Designing a nanobody against ribosomal protein uL29

The target was large ribosomal subunit protein uL29 from Candidatus Shapirobacteria: MKKTDKIAYKQKTTAELHQLLVEAKKKFVEAKSKQYLGNQKDTSVFKKIQSEIALILTLLNQNDR

The starting binder was a 119-residue nanobody: QVKLEESGGGLVQAGRSLRLSCAASEHLSSLYFMGWFRQAPGKERESVAVILISDGYASYADSVKGRFTISRDNAKKTLYLQMNSLKPEDTAVYYCAADDKGYGDKDSWGQGTQVTVSS

The site lay on a helical surface of the target. In the starting model, the nanobody's CDR2 covered target K25, K26, F28 and V29, while CDR1 and CDR3 reached target K32 and Q50. Target Y36 sat among residues from CDR1, CDR3 and the framework, which also met target L37. Numbering runs sequentially along each chain and follows no antibody scheme.

All structures and outcomes were computed, so the effects on binding, however believable, remain unmeasured predictions. Each round made one swap in the parent sequence, meaning the best design up to that point.

1. D107Q, in CDR3, left predicted binding about where it was, and the parent sequence kept its aspartate. D107 had rested against target Y36. Glutamine did the same and also reached target Q35, hydrogen bonding to its backbone. Meanwhile binder Y32, K101 and Y103 all let go of target Q50, so the local benefit may have been cancelled elsewhere.

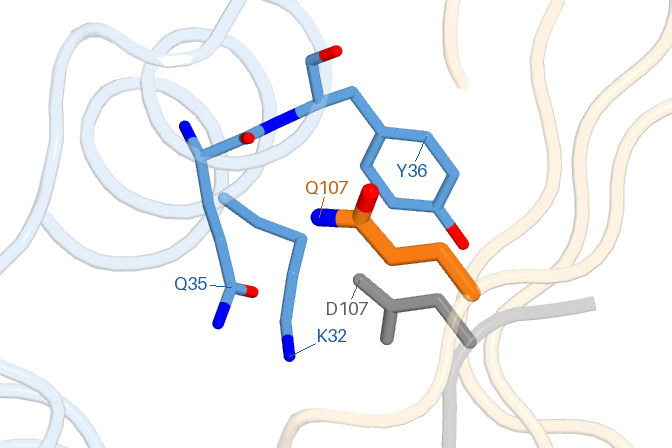
D107Q beside target K32, Q35 and Y36, with the old side chain in gray, the new one in orange and target residues in blue. Here and below, any dashes link polar atoms that lie close in one sampled model; the text counts only contacts that most of the models share.

2. L52G, in CDR2, gave a predicted loss. Leucine had lain across target K25, F28 and V29, and with glycine the complex could not be modelled reliably. Removing the side chain probably left this largely nonpolar patch uncovered.

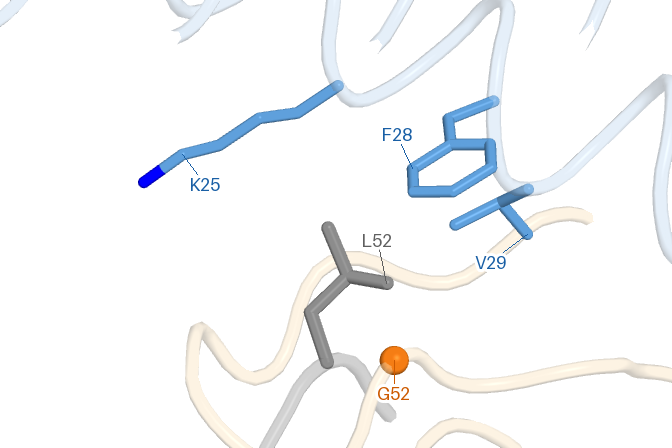
L52G shown with target K25, F28 and V29.

3. A98W, in CDR3, also brought a predicted loss. Tryptophan kept alanine's backbone hydrogen bond to target Y36 but added no contact of its own. Binder D99 came against target Y36, while binder Y32, K101 and Y103 parted from target Q50. The same separation had carried no net cost in round 1, so poor accommodation of a larger side chain may have mattered more.

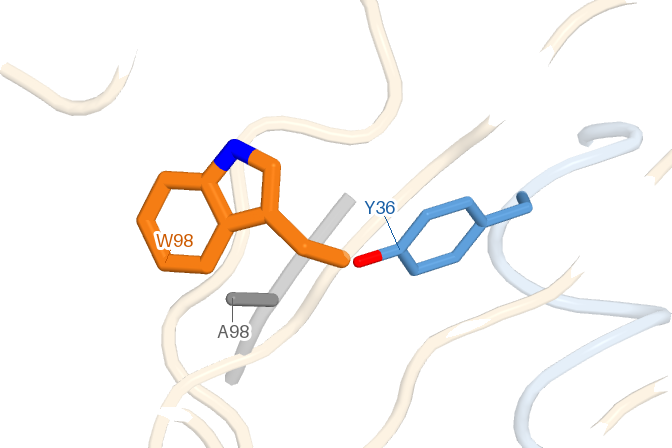
A98W next to target Y36.

4. With Y57R, in CDR2, the predicted loss was large. The tyrosine had leaned on target K25, K26 and V29, whereas the arginine variant had no dependable placement. It likely suffered both from giving up a flat ring and from bringing positive charge close to the lysines.

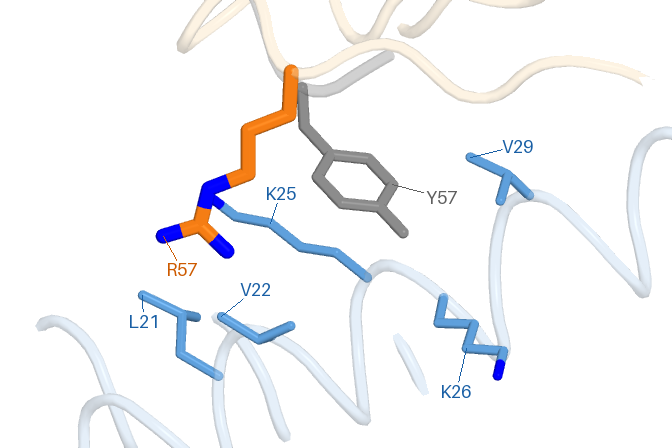
Y57R, with the variant laid onto the earlier design's pose, near target V22, K25, K26 and V29.

5. The CDR3 swap K101I produced a predicted loss. Lysine had made a backbone hydrogen bond with target Q50. Isoleucine found no lasting contact, and binder Y32 slipped off that glutamine too. A side chain branched so near the backbone may have changed the way the loop lay.

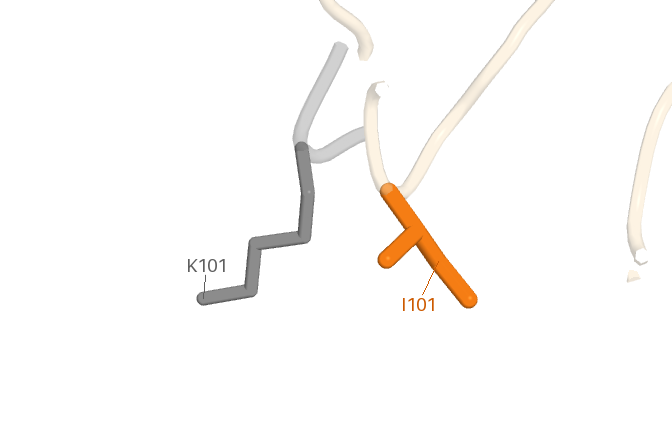
K101I, with no target residue near enough to be drawn.

6. S59I, in CDR2, came out as a predicted loss. Serine had only grazed target V29, and the isoleucine variant gave no trustworthy model of the complex. So faint an original contact did little to explain the result.

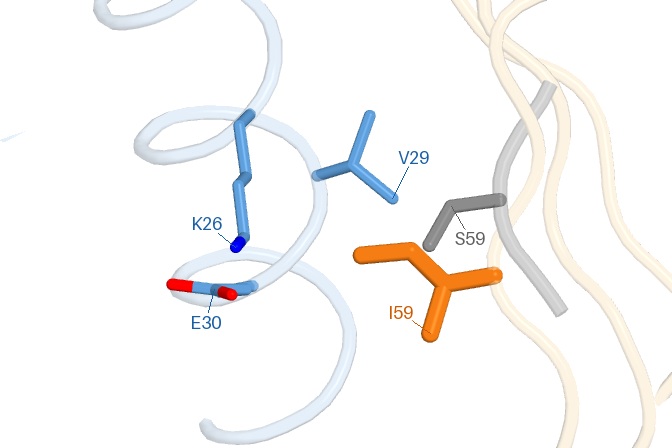
S59I alongside target K26, V29 and E30.

7. Y32W, in CDR1, led to a predicted loss. Tyrosine had fitted against target F28 and Q50, but with tryptophan the binder's position became uncertain. Aromatic character alone was apparently insufficient, perhaps because the larger ring did not fit the space.

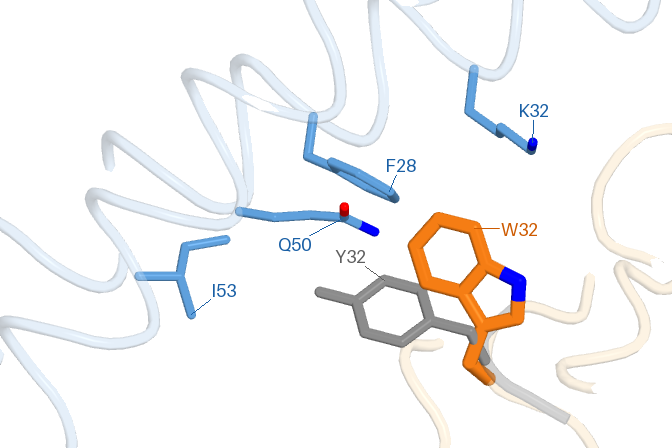
Y32W among target F28, K32, Q50 and I53.

8. L52P, back in CDR2, caused a large predicted loss. As with glycine, no convincing arrangement replaced the leucine's contacts with target K25, F28 and V29. Proline also restricts the backbone and lacks an amide hydrogen, so it may have distorted CDR2 besides covering the patch poorly.

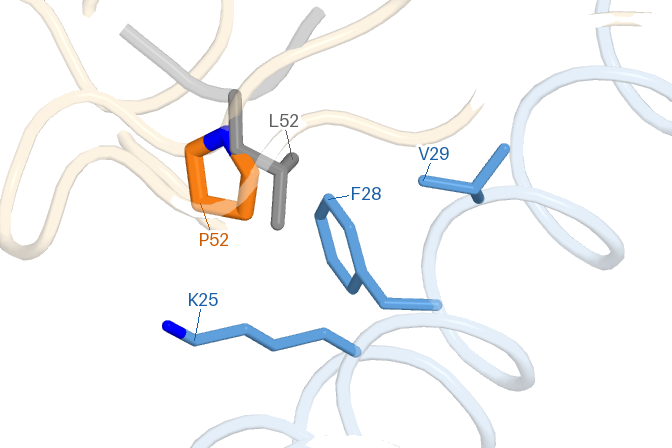
L52P facing target K25, F28 and V29.

9. F33N, in CDR1, gave a predicted gain and entered the parent sequence. Phenylalanine had touched target F28, K32 and Y36. Asparagine gave up F28, stayed against the others, and formed both side-chain and backbone hydrogen bonds with target Y36. Elsewhere, binder S59 settled onto target V29, while binder Y32 left target Q50, binder F37 left target S33, and binder A98 lost its bond to target Y36. A small polar partner for that tyrosine seems to have outweighed these costs.

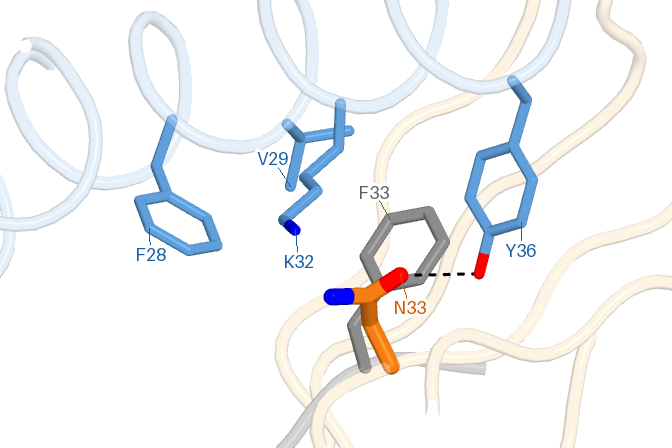
F33N with target F28, V29, K32 and Y36.

10. G104T, in CDR3, added a predicted gain and was carried forward with F33N. Glycine and threonine both made a backbone hydrogen bond to target Q35, so the differences lay elsewhere. Binder Y32 met target Q50, binder K101 made a backbone hydrogen bond to it, and binder Y103 lay against target K47. Threonine is much less flexible than glycine and may have held the loop in a shape that favored these contacts.

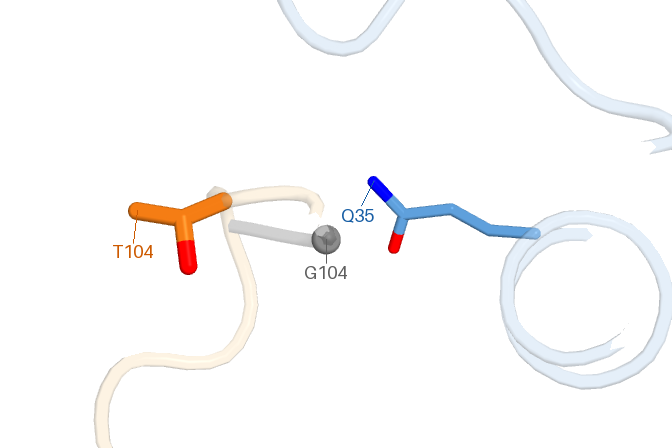
G104T near target Q35, with the old binder laid onto the new pose.

11. A large predicted loss followed V50H, in CDR2. Valine had sat against target V29 and S33. Histidine kept those contacts, reached target Y36 and hydrogen bonded to target S33, which lost its bond to binder S47. The contacts alone did not account for so steep a drop, though confining a bigger, polar ring in a space suited to valine could have been costly.

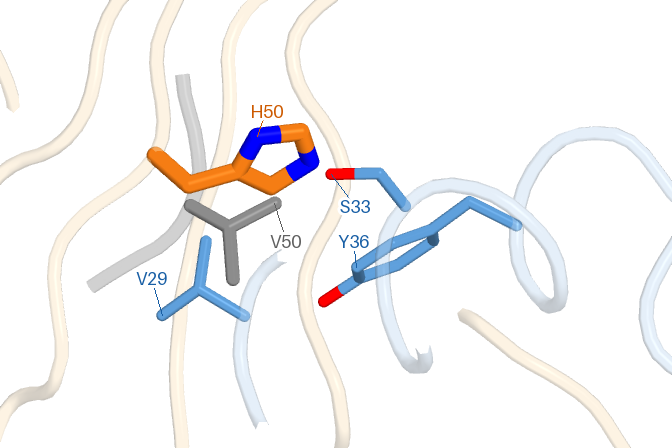
V50H beside target V29, S33 and Y36.

12. T104A, in CDR3, resulted in a predicted loss, so threonine stayed. Alanine merely brushed target K32 and Q35, and the backbone hydrogen bond to Q35 disappeared, as did the one from binder G102 to target K32. That lysine gained packing from binder D99 and a salt bridge with binder D107, evidently without compensating. This fitted the idea that threonine helped position the loop's backbone.

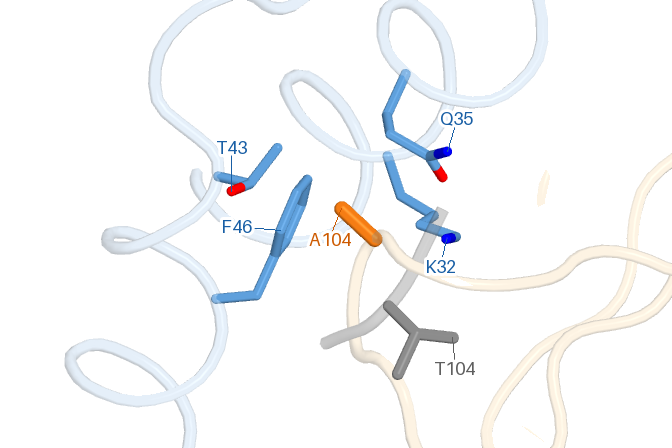
T104A with target K32, Q35, T43 and F46.

13. Y57F, in CDR2, made no appreciable difference to predicted binding and was not adopted. Phenylalanine covered target K25, K26 and V29 just as tyrosine had. Taken with the arginine result, this suggested that the ring did the work and the hydroxyl was dispensable.

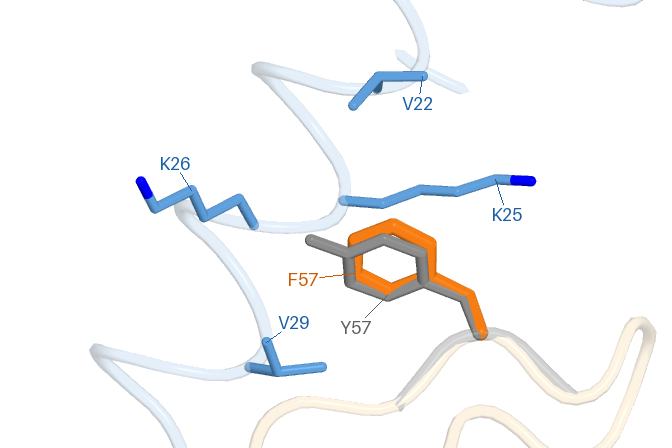
Y57F shown with target V22, K25, K26 and V29.

14. For L52D, in CDR2, the prediction was a loss. Of the leucine's contacts with target K25, F28 and V29, aspartate retained only a glancing one with F28, and it formed no salt bridge to the lysine. Binder Y32 also came away from target F28 and Q50, and binder K101 lost its bond to the latter. Like glycine and proline, a short charged side chain probably could not supply leucine's nonpolar surface.

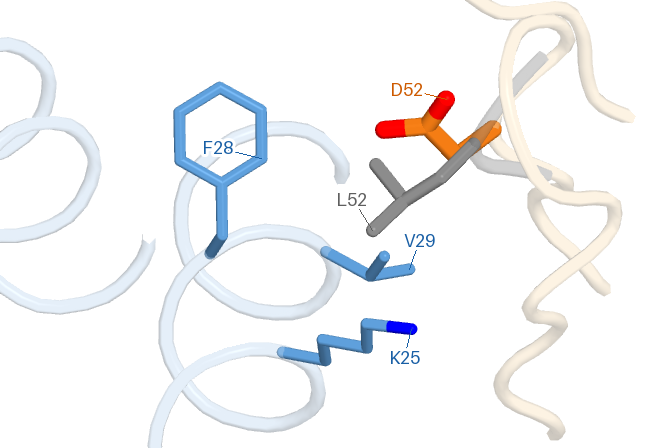
L52D opposite target K25, F28 and V29.

15. D107F, in CDR3, yielded a predicted gain and joined the parent sequence. Where aspartate had rested only on target Y36, phenylalanine spread across target K32, Q35 and Y36. Binder D99 also closed against target K32, although binder S47 lost its hydrogen bond to target S33. Glutamine had made no net difference here in an earlier parent sequence, so the benefit plausibly came from a broad ring covering the tyrosine and the carbon chains of its neighbors.

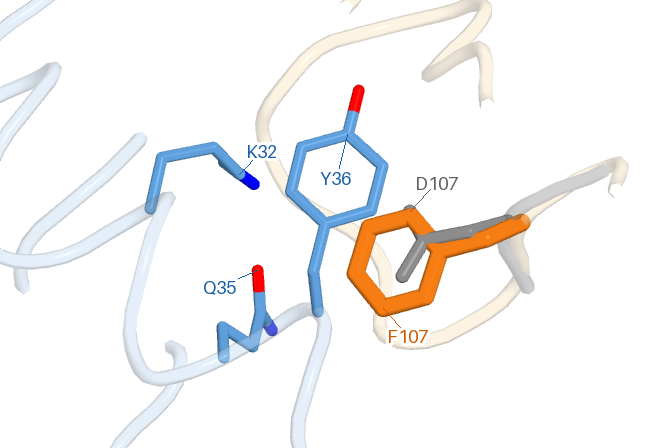
D107F next to target K32, Q35 and Y36.

16. A98V, in CDR3, gave a large predicted loss and was discarded. Alanine and valine each made only marginal contact with target Y36, so the interface offered no explanation. Since tryptophan had also been unfavorable, the binder's own structure may have left little room at this position.

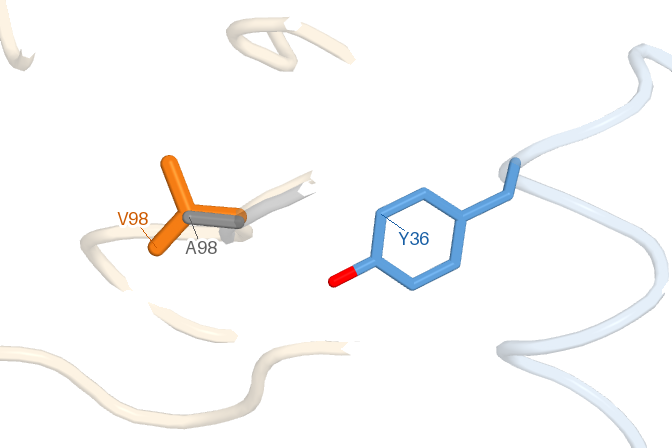
A98V near target Y36.

The best design overall carried F33N, G104T and D107F, with a confidently modelled interface and a large predicted gain over the start. Its sequence was: QVKLEESGGGLVQAGRSLRLSCAASEHLSSLYNMGWFRQAPGKERESVAVILISDGYASYADSVKGRFTISRDNAKKTLYLQMNSLKPEDTAVYYCAADDKGYTDKFSWGQGTQVTVSS

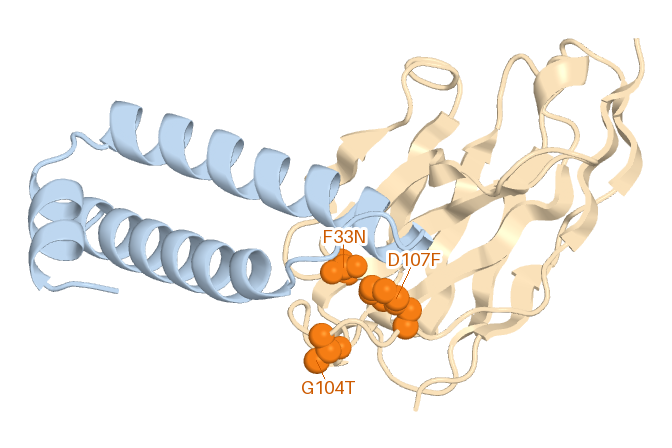
The whole final complex, with the target in pale blue, the binder in pale orange and the side chains that differ from the start as orange spheres.

The predictions favored a binder that surrounded target Y36 with both hydrogen bonds and rings. A small polar asparagine at binder position 33 supplied hydrogen bonds, while binder F37, F107 and W109 supplied aromatic surface. Threonine was preferred at binder position 104, within a CDR3 that made backbone hydrogen bonds to target K32, Q35, Y36 and Q50. Binder D55 and D99 formed salt bridges with target K25 and K32, respectively, though neither aspartate was tested by a swap.

Around target F28 and V29, the predictions favored well-fitted nonpolar surface from the binder: leucine at 52, valine at 50, tyrosine at 32, and tyrosine or phenylalanine at 57. They weighed against charge at binder positions 52 and 57, glycine or proline at 52, and isoleucine at 101. They also argued for avoiding extra bulk at binder positions 32, 50, 59 and 98, where every larger side chain tried gave a predicted loss.